The starting design was a 75-residue minibinder, modelled against a DinB superfamily protein from Marininema.

Target sequence: MSQSFLIQHLLFTRDITIATLASTSEEIADVIPKTSTNNIRWHLGHILVTQDQLLFGKLQENSGIPEHYIALFGRDTSPSNWKETGGVPSLKELHTLLDSQKDRITNAFNDQLEKPLPKPFTVKSYTIETFGHMVAFATWHEGYHHGFINGLKRAVNEKNLWPAKA

Starting binder: DFDLDDFDFDDDDFGDDDFAPVFEGPPTPQERRQFLFHQKTFFLGVIAPQNPGLSRAQLRALYRKFVREVFDLFR

Backbone model:
């Protein structure tokens, strides 16, 4: 079965996300370096929530994530609010949902990429007008957050944020 | 696989100082390639097709502008 380049790029990008999650301990996932407002767990959850909102909340009938994840990982959230909100998932829970999104997206979008969006929008100098554009935008957003995760991993490893520095 | 050799991206236009906010320091060669890969694939898949009248030189300038906008998101 042939997949479009846009779906192949999304699946490749998600495989990187899952590999990054698998190489991260629960303890490291919660470290917030001095220069950051978020941690690795937040970026992984934000990838999951944003993909669900862009591809399923807006374009399909259903969300496939727990509703309370929006308050944990959605736009304008941070780990500083997790104590109050509660219900923060383990990396194993995030892994399961991130992995399940691969098949959900492939099944829902493989033959739908030229379909027009119900609500097109503009992001700076370009417009998202089709289901294919939305898949590409969601994939790009995931890769953008890989940058933050890579930066966080470097900060933890180089600065010995575990435990306090001398 | 998407063939990125059909378009001259000129990756040398971005130096370690551009990547420093993204990676909290200079990127490894792999980090640099992976970061730029996402920008190139989005540019060729979404942005370039919306600008069919641009010359290849104009598209390179637009790509560079797009990548600069991405770097600015990390600042």
């Amino acid at each position: 079965m042939s997949q479009s380049f846009l779906i192949q790029h999304l699946l490749f990008t998600r495989d990187i996300t899952i590999a990054t999650l698998a190489s991260t301990s629960e303890e490291i996932a919660d470290v917030i370096p001095k220069t950051s407002t978020n941690n690795i767990r937040w970026h992984l959850g934000h990838i999951l929530v944003t993909q669900d909102q862009l591809l399923f909340g807006k374009l399909q009938e259903n969300s496939g994530i727990p509703e309370h994840y929006i308050a944990l990982f959605g736009r304008d959230t941070s780990p500083s609010n997790w104590k109050e909100t509660g219900g923060v998932p383990s990396l194993k829970e995030l892994h399961t949902l991130l992995d399940s999104q691969k098949d959900r997206i492939t099944n829902a979008f493989n033959d739908q990429l030229e379909k027009p969006l119900p609500k097109p929008f503009t992001v700076k100098s370009y417009t998202i007008e089709t289901f294919g554009h939305m898949v590409a935008f969601a994939t790009w957003h995931e890769g953008y957050h890989h940058g933050f995760i890579n930066g966080l991993k470097r900060a933890v490893n180089e600065k010995n944020l575990w435990p306090a520095k001398a | 696989d998407f063939d990125l050799d059909d378009f001259d991206f000129d990756d040398d236009d971005f130096g370690d100082d551009d990547f420093a906010p993204v990676f909290e320091g200079p990127p490894t060669p792999q980090e640099r390639r992976q970061f730029l890969f996402h920008q190139k694939t989005f540019f060729l898949g979404v942005i370039a097709p919306q600008n069919p009248g641009l010359s290849r030189a104009q598209l390179r300038a637009l790509y560079r502008k797009f990548v600069r906008e991405v770097f600015d998101l990390f600042r």

Every structure and outcome described here was predicted by computer, and binding was never measured.

The binder's second helix supplied much of the interface. Its Phe37, His38 and Thr41 gathered around target His9, its Phe42 lay among target Tyr126, Ala136, Phe137 and Trp140, and its Gln50 reached a target strand at Thr127. The third helix covered an aromatic stretch of the target that included Trp140, Tyr144 and Phe148. Each round made one mutation in the parent sequence, meaning the best design up to that point.

The first round changed binder His38 to Thr, and the design ranked worse. The histidine had hydrogen-bonded to target His9 and rested against Thr13 and Gly143. The threonine could not be placed reliably, so it is only an inference that a short, branched side chain failed to span the space the ring had filled.

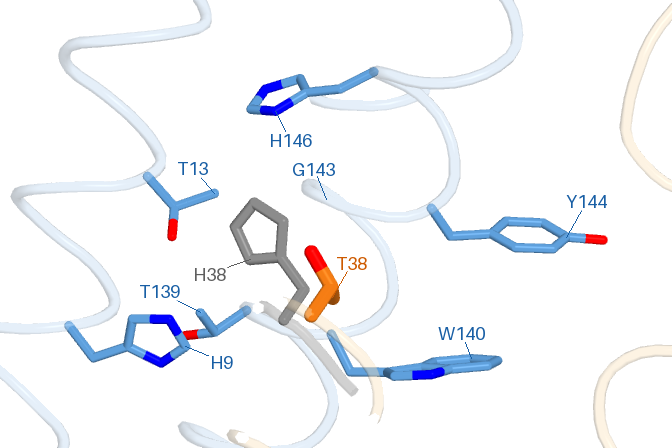
Binder His38 (gray) to Thr (orange), with target residues in blue, including His9, Thr13 and Gly143. These views use one predicted model apiece and draw its polar contacts as dashes; a bond that most other predictions lack is treated as absent in the text.

Shortening binder Glu31 to Asp, in the second helix, left the ranking about the same. Either acid formed a salt bridge with target Arg154, which apparently accommodated both lengths. A hydrogen bond from binder Glu24 to target Thr35 disappeared at no evident cost, and the parent sequence was retained.

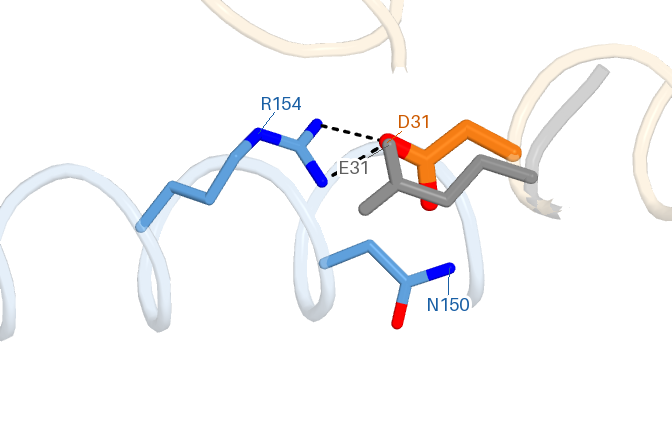
Binder Glu31 to Asp, with target Asn150 and Arg154.

Binder Thr41 to Lys was predicted to destabilize the complex. Threonine had sat against target Phe5 and His9, with a hydrogen bond to the latter, whereas the lysine variant gave no trustworthy arrangement. A long, charged side chain may have been a poor match for a site occupied by a compact, partly polar one.

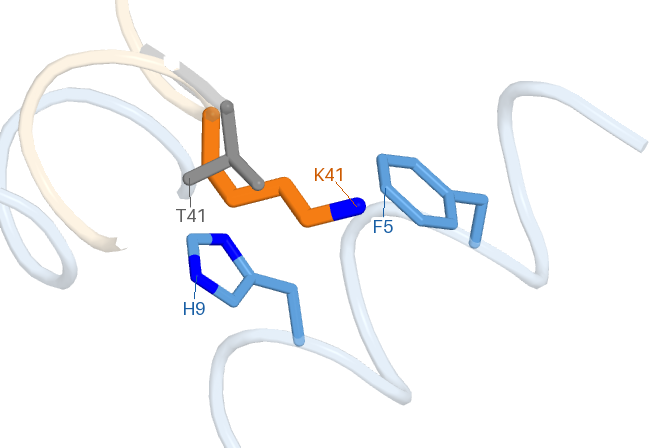
Binder Thr41 to Lys, beside target Phe5 and His9.

With binder Gln34 to His, in the second helix, the modelled interface improved greatly. Glutamine had leaned on target Ile16. Histidine kept that contact, added His146 and Trp162, and hydrogen-bonded to His146, suggesting that its ring filled the site more fully. Binder Glu31 also gained a hydrogen bond to target Asn150, while binder Glu24 and Pro26 lost theirs. His34 entered the parent sequence.

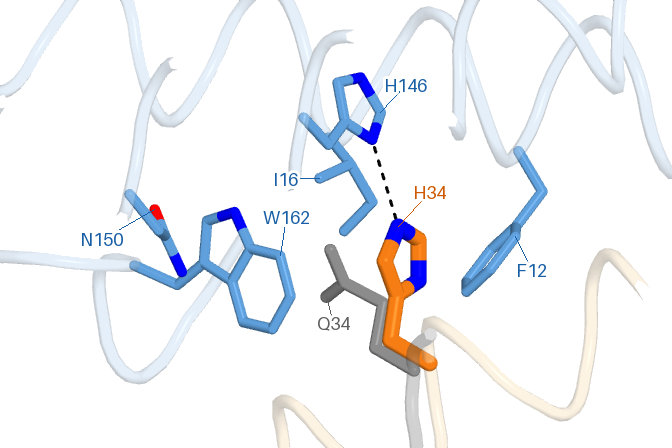
Binder Gln34 to His, with target Ile16, His146 and Trp162.

In the third helix, binder Phe66 to His was expected neither to help nor to hurt, and was not kept. Phenylalanine had only grazed target Tyr126 and Trp140, and histidine just brushed Trp140. With so little contact at stake, a more polar ring probably mattered little.

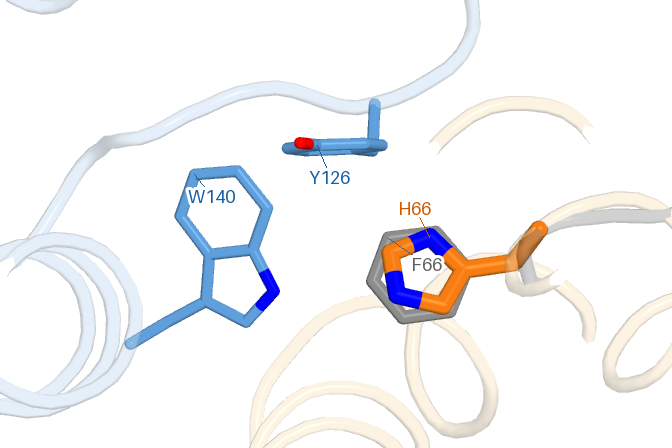
Binder Phe66 to His, near target Tyr126 and Trp140.

Further along that helix, binder Phe74 to Ala gave a better predicted binder. The phenylalanine had lain against target Tyr144 and Phe148. Alanine still touched Phe148, and its backbone now hydrogen-bonded to Tyr144. Elsewhere, binder His38 gained contacts with target Thr13 and Thr139, and binder Glu24 regained its bond to Thr35. Removing bulk may have let the binder settle more comfortably. Ala74 was carried forward alongside His34.

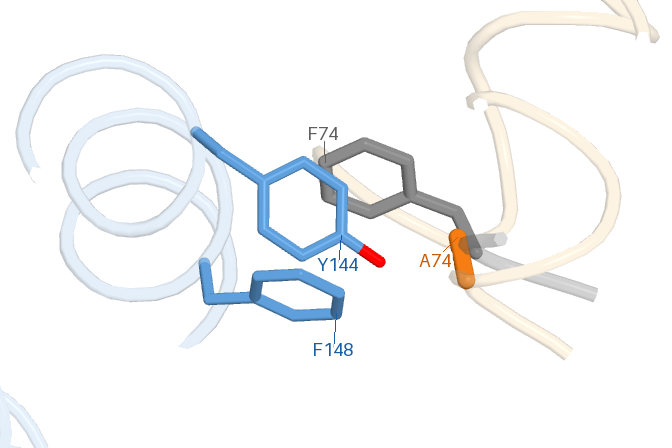
Binder Phe74 to Ala, with target Tyr144 and Phe148.

Binder Val22 to Phe, in the first helix, made no appreciable difference to the ranking. Valine already covered target Gly147 and Phe148, and the larger ring extended to Tyr144 as well. Binder His38, however, gave up its contacts with target Thr13 and Thr139, so gains and losses may have cancelled. Valine stayed.

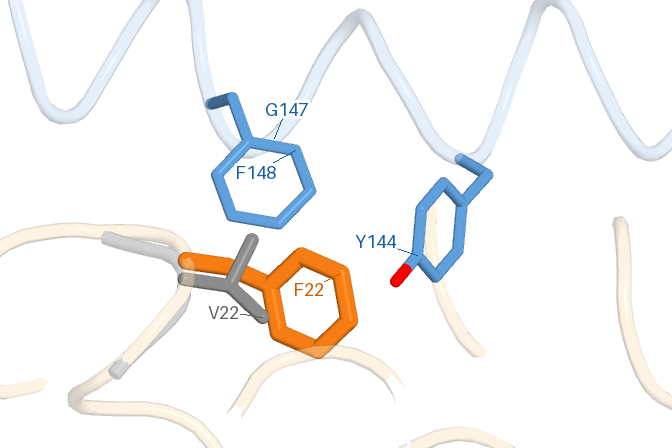
Binder Val22 to Phe, with target Tyr144, Gly147 and Phe148.

The next round changed binder Val46 to Arg, and the design ranked far worse. From the second helix, valine had nestled against target His133, but the position of the arginine was too uncertain to interpret. Its length, its charge or the loss of a compact nonpolar contact could each have been responsible.

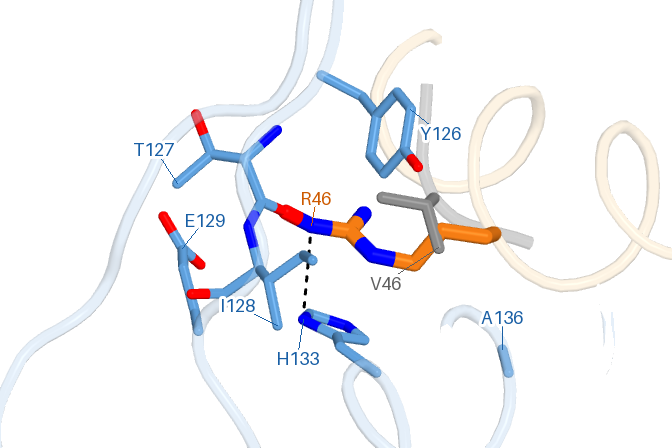
Binder Val46 to Arg, with target Tyr126, Glu129, His133 and Ala136.

Binder Val46 to Ser was also expected to hurt badly. Again, no dependable geometry took the place of valine's contact with target His133. Because serine is small and uncharged, neither bulk nor charge could explain both results, and the loss of valine's hydrophobic surface became the likelier common cause.

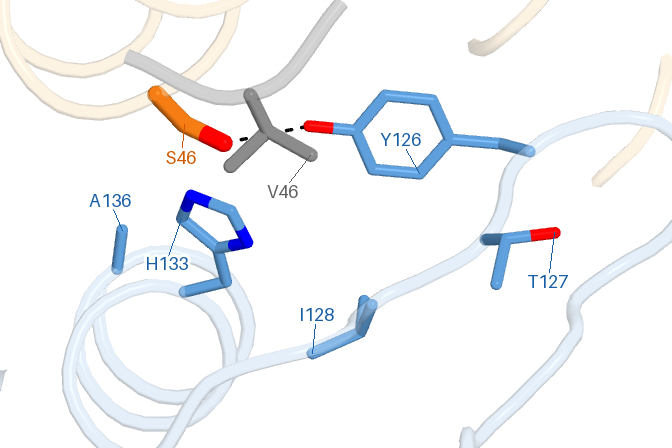
Binder Val46 to Ser, with target Ile128, His133 and Ala136.

Binder Glu31 to Asp came up again, now in the parent sequence carrying His34 and Ala74, and ranked about level with it. Here glutamate both touched and hydrogen-bonded to target Asn150, besides pairing with Arg154. Aspartate preserved only the salt bridge, which suggested that the Asn150 contacts contributed little. The mutation was not adopted.

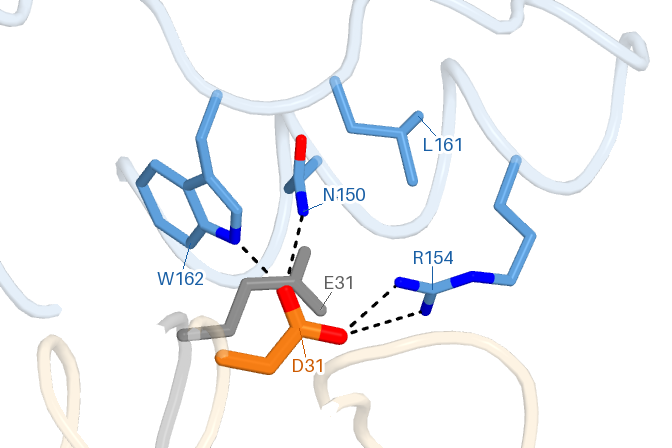
Binder Glu31 to Asp, with target Asn150, Arg154, Leu161 and Trp162.

Trimming binder Glu31 to Ala likewise produced a comparable predicted binder, and glutamate remained in the parent sequence. Alanine could not form the salt bridge to target Arg154 and scarcely reached Asn150. New contacts, from binder Phe23 to target Asn150 and binder Glu24 to target Ser36, may have compensated. Salt bridges also often yield little net benefit, since both charges must shed water to pair.

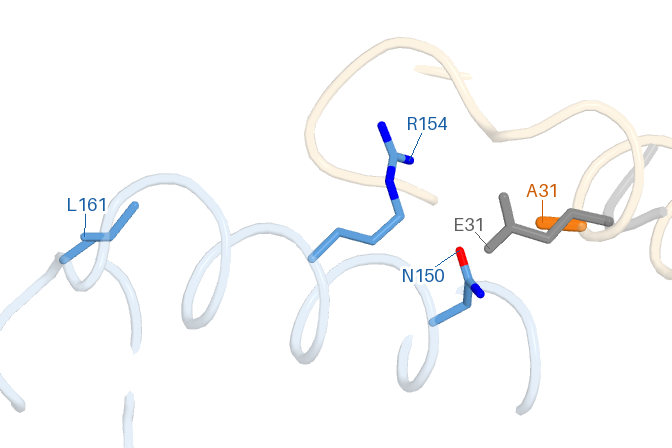
Binder Glu31 to Ala, with target Asn150, Arg154 and Leu161.

With binder Val46 to His, the modelled interface deteriorated sharply. Histidine lay against target Tyr126 and Ala136 instead of His133, and farther along the helix, binder Glu31 and His34 lost their hydrogen bonds to target Asn150 and His146. The polar ring may have nudged the helix out of place. Together, the replacements at this position pointed to a need for a compact, nonpolar side chain.

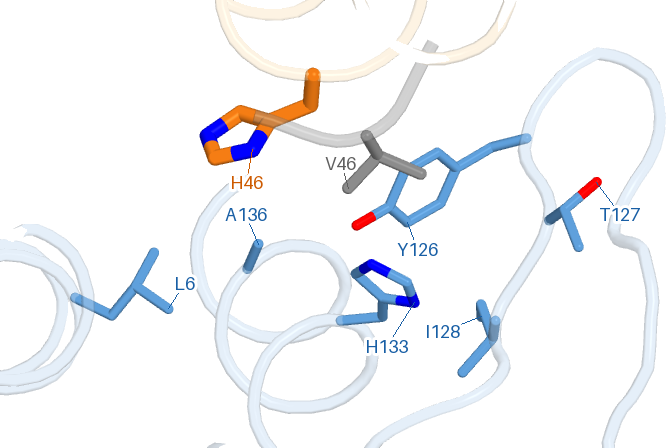
Binder Val46 to His, with target Tyr126, His133 and Ala136.

Binder His34 to Leu was predicted to leave the complex about as stable as before. Histidine's hydrogen bond to target His146 and its contact with Trp162 gave way to hydrophobic packing against Phe12 and Ile16. The site thus seemed to offer alternative footholds, one for a polar ring and one for an aliphatic side chain. His34 was retained.

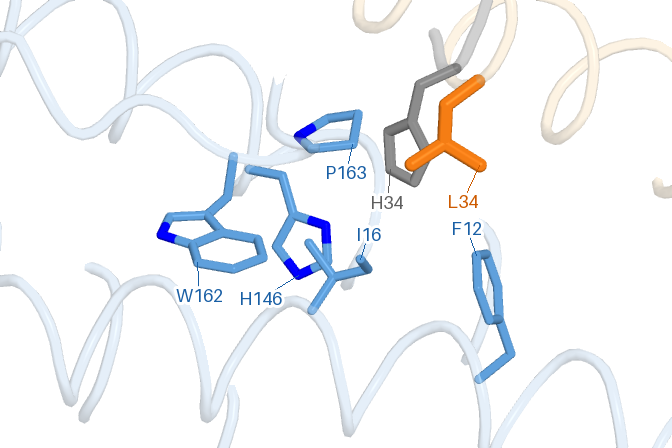
Binder His34 to Leu, with target Phe12, Ile16, His146 and Trp162.

In the loop after the first helix, binder Glu24 to Leu was predicted to stabilize the complex. Glutamate had hydrogen-bonded to target Thr35 and lain over Gly151, and leucine kept only the Gly151 contact. No new contact explained the gain, though glycine leaves an open patch on a helix that a nonpolar side chain might cover more favorably than a charged one. Leu24 joined the parent sequence.

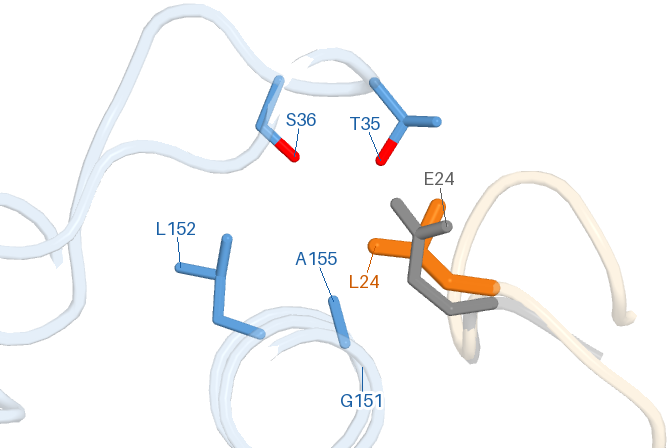
Binder Glu24 to Leu, with target Thr35, Gly151 and Ala155.

Binder Gln50 to Tyr made a much poorer predicted binder. Glutamine had hydrogen-bonded to the backbone of target Thr127. Tyrosine instead bonded to Glu129 and rested against Glu129 and His133, while binder Phe42 lost touch with target Tyr126. The new contacts apparently could not replace the hold on the target strand.

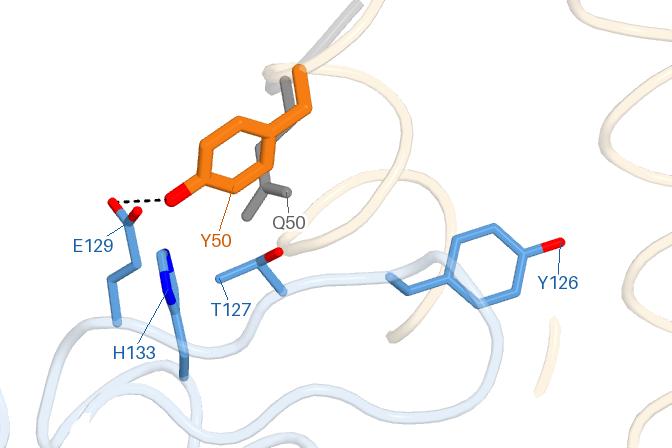
Binder Gln50 to Tyr, with target Thr127, Glu129 and His133.

The ranking hardly moved for binder Leu73 to Gln, in the third helix. Leucine had pressed against target Tyr144, whereas glutamine only skimmed Tyr144 and Trp140. This hydrophobic contact therefore looked dispensable, but with nothing gained, the parent sequence kept leucine.

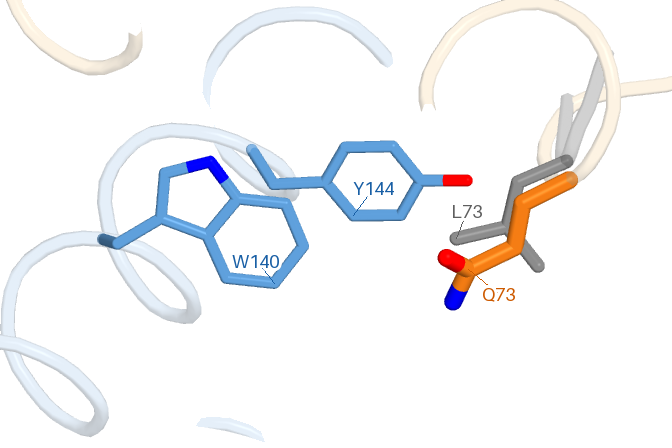
Binder Leu73 to Gln, beside target Trp140 and Tyr144.

Binder Gln50 to Ala was predicted to destabilize the complex severely. The hydrogen bond to the backbone of target Thr127 vanished, and alanine found no consistent partner. Binder Phe42 again parted from target Tyr126, and binder Ala74 lost its bond to Tyr144. Since both a larger and a smaller residue fared so poorly, glutamine's particular reach and amide group were probably what mattered.

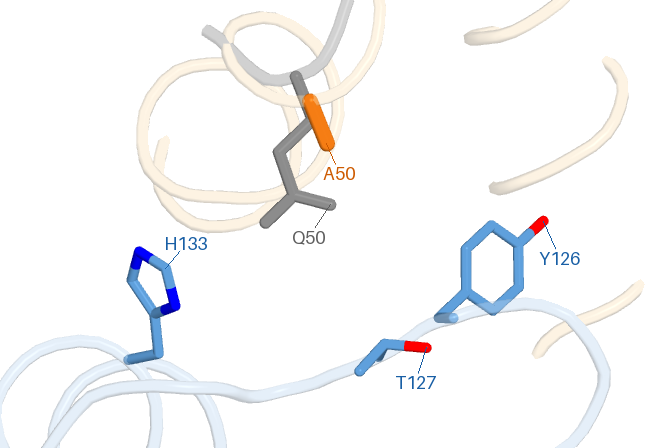
Binder Gln50 to Ala, with target Tyr126, Thr127 and His133.

The best design overall combined Glu24 to Leu, Gln34 to His and Phe74 to Ala. It ranked far better than the starting design, and its interface was predicted with confidence.

Final binder: DFDLDDFDFDDDDFGDDDFAPVFLGPPTPQERRHFLFHQKTFFLGVIAPQNPGLSRAQLRALYRKFVREVFDLAR

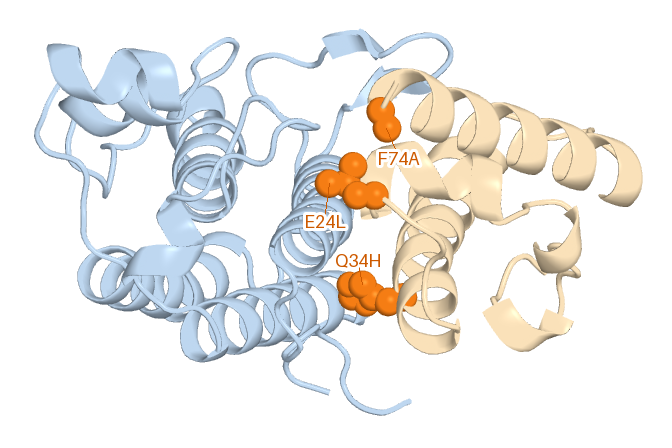
The whole final complex, with the target pale blue, the binder pale orange and the side chains that differ from the start as orange spheres.

Against this target, the predictions favored a binder anchored through its second helix. The most sensitive positions tested were binder Val46, a compact hydrophobic residue against target His133, and Gln50, an amide reaching the backbone of target Thr127. Around target His9, binder His38 and Thr41 were preferred, although each faced only one alternative. Position 34 did much better with histidine than with glutamine, and leucine served about as well as histidine. Binder Gln39 and Phe42 engaged target Trp140 but were never varied, so their importance remained an inference.

Outside that helix, the predictions favored nonpolar leucine at binder position 24, over target Gly151, and small alanine at 74, beside target Tyr144 and Phe148. Binder positions 22, 31, 66 and 73 tolerated the mutations tried, even the removal of a salt bridge. The changes to avoid in the binder were polar or charged residues at 46, the loss of glutamine at 50, threonine at 38 and lysine at 41.